Engineer: The target is the C-type lectin domain of human thrombomodulin: VEHDCFALYPGPATFLNASQICDGLRGHLMTVRSSVAADVISLLLNGDGGVGRRRLWIGLQLPPGCGDPKRLGPLRGFQWVTGDNNTSYSRWARLDLNGAPLCGPLCVAVSAAEATVPSEPIWEEQQCEVKADGFLCEF

The starting design is an antibody Fv: VH: QVQLVQSGAEVKKPGASVKVSCKAFGYTFTNFYIHWVRQAPGQGLEWVGWISPNSGDTNYAQKFQGRVTMTRDTSISTAYMELSRLRSDDTAVYYCARDAPYDNGFDIWGQGTMVTVSS VL: DIQMTQSPSSVSASVGDRVTIACRASESILDFLNWYQQRPGKAPQLLIYAADKLESGVPSRFSGSGSGTDFTLTINSLQPEDFATYYCQQDFITLITFGGGTKLEIK

How does it sit?

Analyst: Structures and binding changes alike are computed predictions, not lab measurements. Numbering is sequential along each chain; HC and LC mark the binder's heavy and light chains.

HC Y33 and W50 cover the target's G11–P12 loop, and HC Y33 hydrogen-bonds to target D133. HC D57 and D99 form salt bridges with target R54 and K131, respectively, and the CDR-H3 backbone also holds that lysine. LC L30, F32 and F92 lie along the target helix spanning N17 to L25, while LC I93 and T94 meet the strand at target Y9 and P10.

Engineer: With that as the reference, what does HC Y102R with LC I93M do?

Analyst: It is predicted to impair binding severely, so the reference stays. HC Y102 rested against target E129, and LC I93 against target Y9. The variant cannot be placed reliably, so neither substitution can be singled out.

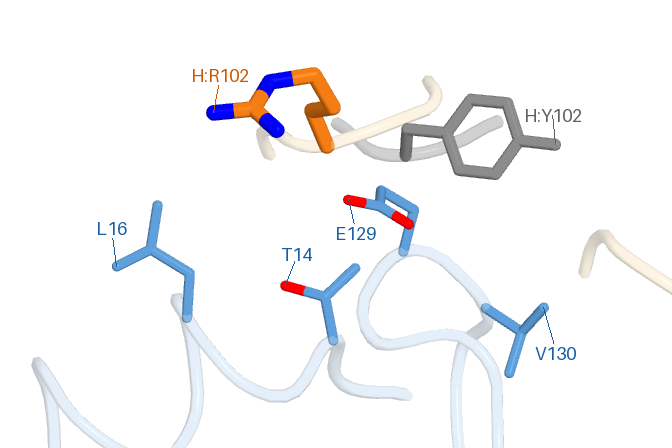
HC Y102R is shown with the old side chain gray, the new one orange, and target T14, L16, E129 and V130 blue. Only one of the repeated predictions is pictured each time, with dashes for its possible hydrogen bonds; the text counts only contacts that most of the models share.

Engineer: And HC Y33F?

Analyst: Predicted binding is stronger, making this the reference. Removing the hydroxyl costs the hydrogen bond to target D133, but the ring now lies against target G11 and D133 as well as P12. Ring packing appears to matter more here than that bond.

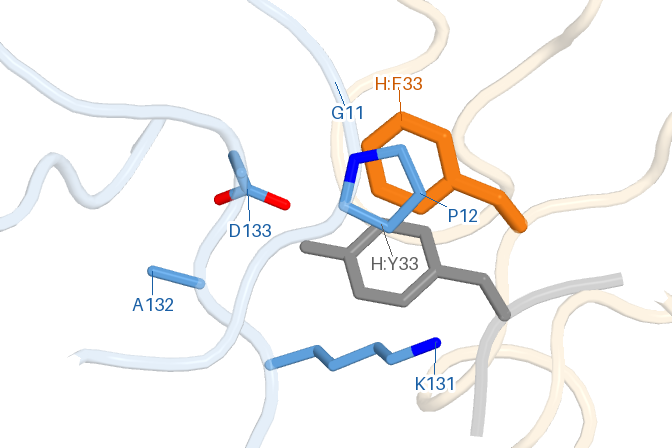
HC Y33F appears beside target G11, P12 and D133.

Engineer: What about HC D57N with LC E55Q?

Analyst: The pair ranks higher and is carried forward. HC D57 paired with target R54 but also sat near the negative target D48. Asparagine gives up the salt bridge and only grazes the target, perhaps relieving repulsion, while the HC T58 backbone gains a hydrogen bond to target R54. LC position 55 makes no lasting contact either way, though this step cannot separate the two effects.

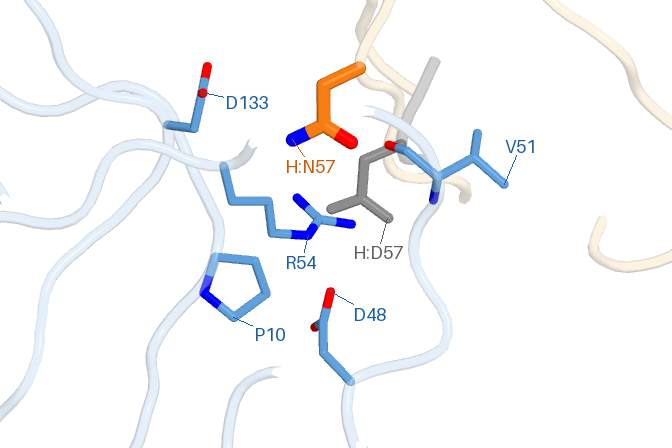
HC D57N is drawn with target D48, V51, R54 and D133.

Engineer: How does LC F32S/T94W fare?

Analyst: Predicted affinity is far lower, and both are dropped. LC F32 covered target N17, Q20 and I21, while LC T94 hydrogen-bonded to the backbone of target P10. Losing an aromatic face on the helix or crowding the strand could be responsible, but there is no trustworthy structure to tell.

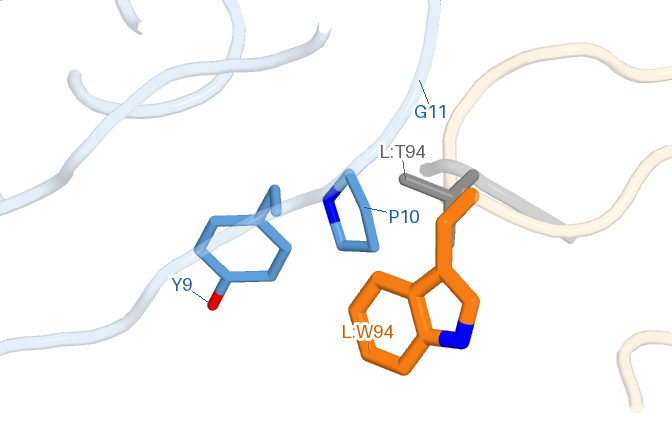
LC T94W is shown near target Y9, P10 and G11.

Engineer: And LC T94F alone?

Analyst: It ranks about the same and is not kept. Phenylalanine retains contact with target Y9 but loses P10 and G11, suggesting that threonine's hydrogen bond is dispensable.

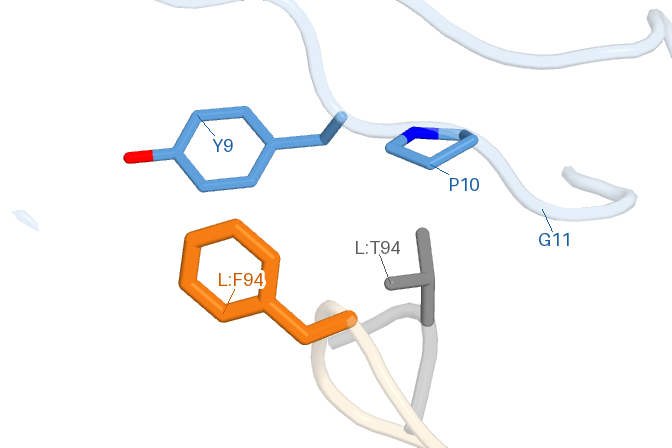
LC T94F appears with target Y9, P10 and G11.

Engineer: What comes of HC N59W/Y102S?

Analyst: Predicted binding is essentially unchanged, as is the reference. HC N59 only brushed target P10, whereas tryptophan spreads over it and target D48 to G50. Serine, like the tyrosine, makes only glancing contact. CDR-H3 gains a hydrogen bond to target T14 but loses ones to K131 and N17, so gains and losses may cancel.

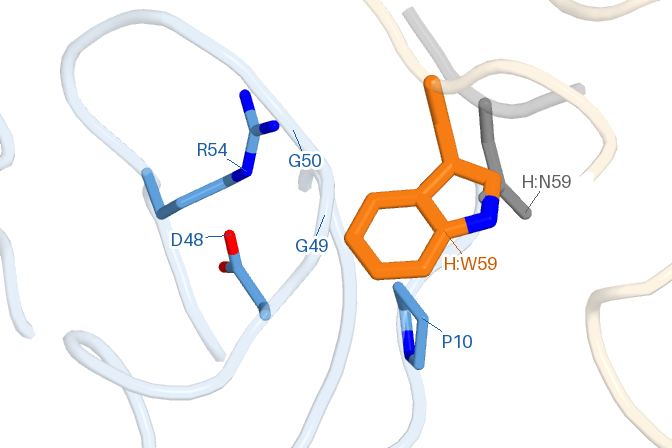
HC N59W is drawn beside target P10, D48, G49 and G50.

Engineer: Suppose HC F33Y accompanies LC T94F?

Analyst: Predicted affinity holds level, and neither is adopted. The restored hydroxyl bonds to target A132 and D133. LC F94 trades threonine's hydrogen bond for broader packing that reaches target I21 and F135. Extra contacts do not necessarily lift the ranking.

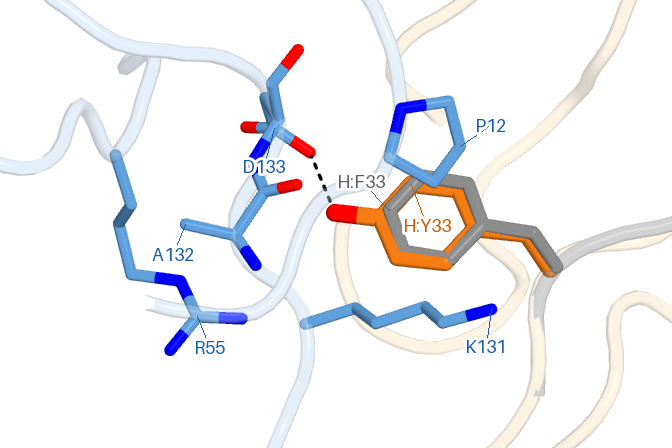
HC F33Y is shown with target P12, K131, A132 and D133.

Engineer: What does HC S52N/Y102T do?

Analyst: This step is predicted to boost binding and becomes the reference. HC S52 scarcely reached target D133, and the longer asparagine hydrogen-bonds to it. HC Y102 skimmed target T14, whereas threonine bonds through its backbone to target K131. Either or both could account for the gain.

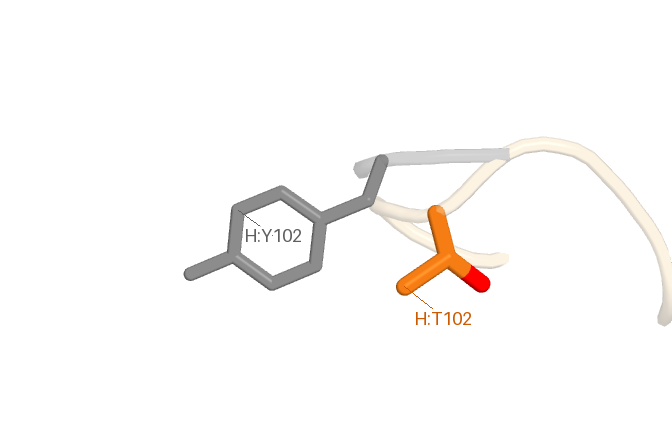
HC Y102T is shown with no target residue close enough to draw.

Engineer: And restoring the starting residues with HC F33Y/N57D?

Analyst: The ranking hardly moves, so HC F33 and N57 stay. Tyrosine adds hydrogen bonds to target A132 and D133. Aspartate regains the salt bridge to target R54, but loses asparagine's bonds to target R53 and D133 and puts a like charge near the latter. These effects may offset each other, and the earlier preferences seem to depend on their surroundings.

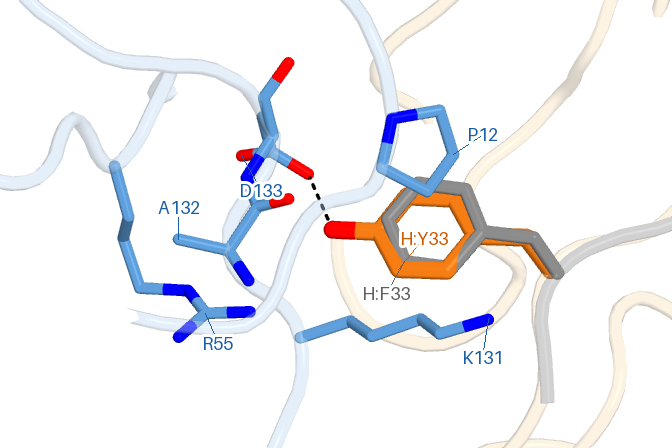
HC F33Y appears among target P12, K131, A132 and D133.

Engineer: How about HC A100E?

Analyst: Predicted binding is similar, and alanine remains. Both residues hydrogen-bond to target K131 through the backbone, and glutamate adds no salt bridge, which may be why the side chain matters little.

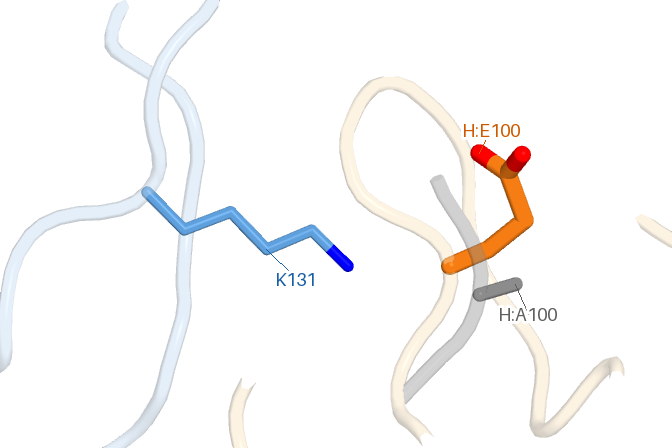
HC A100E is drawn with target K131.

Engineer: And HC P101E?

Analyst: It is predicted to improve binding and joins the reference. Proline had no persistent contact, while glutamate lightly touches target E129 and K131. HC T102 now settles against target E129, and HC N57 swaps a hydrogen bond from target D133 to R54. With so little direct contact, the benefit may come from freeing the loop of proline's constraint.

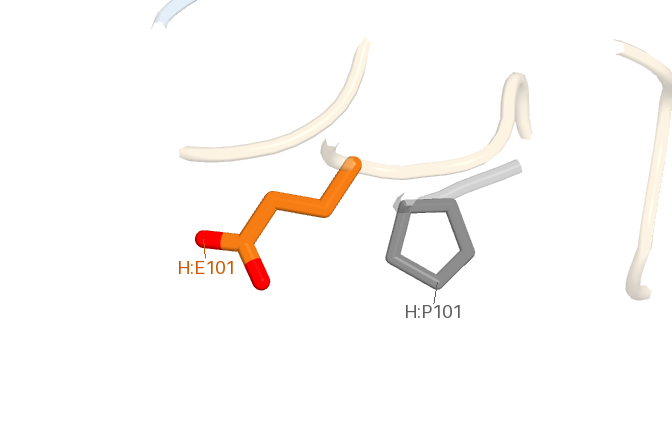
HC P101E appears with no target residue within drawing range.

Engineer: What happens with LC T94G?

Analyst: Predicted affinity is about equal, so threonine stays. Glycine loses the packing on target P10 and G11 but bonds to P10 backbone to backbone, which needs no side chain.

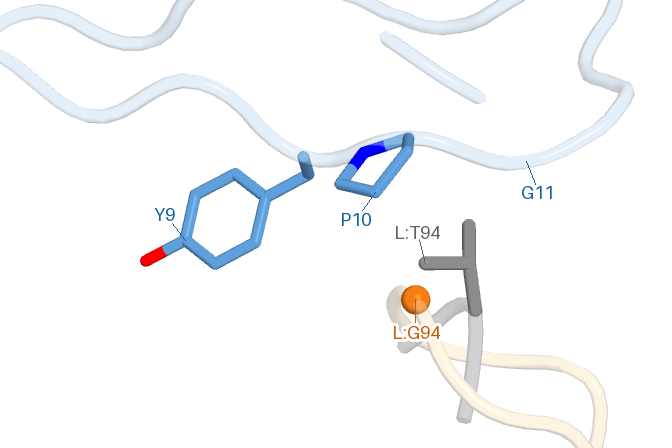
LC T94G is shown beside target Y9, P10 and G11.

Engineer: And LC T94S?

Analyst: It ranks level with the reference and is set aside. Serine still touches target P10 and bonds to its backbone. Contact with target G11 goes, as does that between HC H35 and target P12, apparently at little cost.

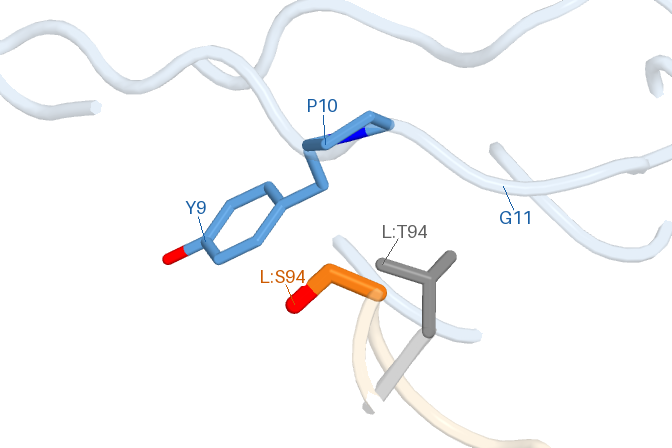
LC T94S is drawn near target Y9, P10 and G11.

Engineer: What about LC T94G/L95D?

Analyst: It ranks slightly higher and is kept. LC G94 loses threonine's hold on the target, and LC position 95 has no stable contact before or after. LC I93 gains contact with target L25, while HC H35 leaves target P12. Glycine alone was neutral, which points to the aspartate or the combination, but the contacts offer no clear explanation.

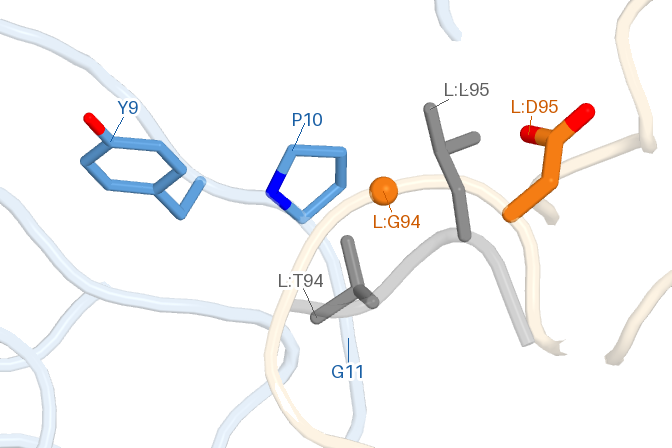
LC T94G/L95D appears with target Y9, P10 and G11.

Engineer: Which design is best overall?

Analyst: The one with HC Y33F/S52N/D57N/P101E/Y102T and LC E55Q/T94G/L95D. It ranks far higher than the start, with a confidently modelled interface.

Its sequence is: VH: QVQLVQSGAEVKKPGASVKVSCKAFGYTFTNFFIHWVRQAPGQGLEWVGWINPNSGNTNYAQKFQGRVTMTRDTSISTAYMELSRLRSDDTAVYYCARDAETDNGFDIWGQGTMVTVSS VL: DIQMTQSPSSVSASVGDRVTIACRASESILDFLNWYQQRPGKAPQLLIYAADKLQSGVPSRFSGSGSGTDFTLTINSLQPEDFATYYCQQDFIGDITFGGGTKLEIK

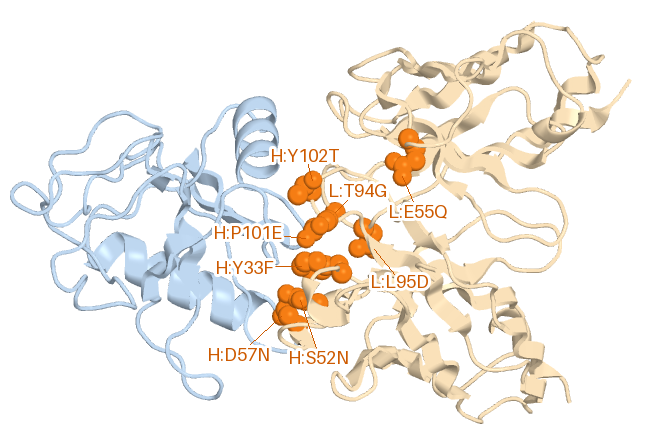
The final complex shows the target pale blue, the binder pale orange, and side chains that differ from the start as orange spheres.

Engineer: So what does this target want from a binder?

Analyst: The predictions favor aromatic rings at HC 33 and 50 over target P12, and hydrophobic side chains at LC 30, 32, 92 and 93 along the target helix and Y9. They favor neutral amides at HC 52 and 57, where hydrogen bonds can engage target D133 and R54 without charge repulsion, although aspartate at HC 57 is tolerated alongside HC Y33 and N52.

Target K131 is held by HC D99 and the CDR-H3 backbone, and target N17 by HC N104. In that loop, glutamate is preferred to proline at HC 101, with threonine fitting at HC 102. LC 94 accepts glycine, serine, threonine or phenylalanine. The combinations to avoid are LC F32S/T94W and HC Y102R with LC I93M, both predicted to diminish binding sharply.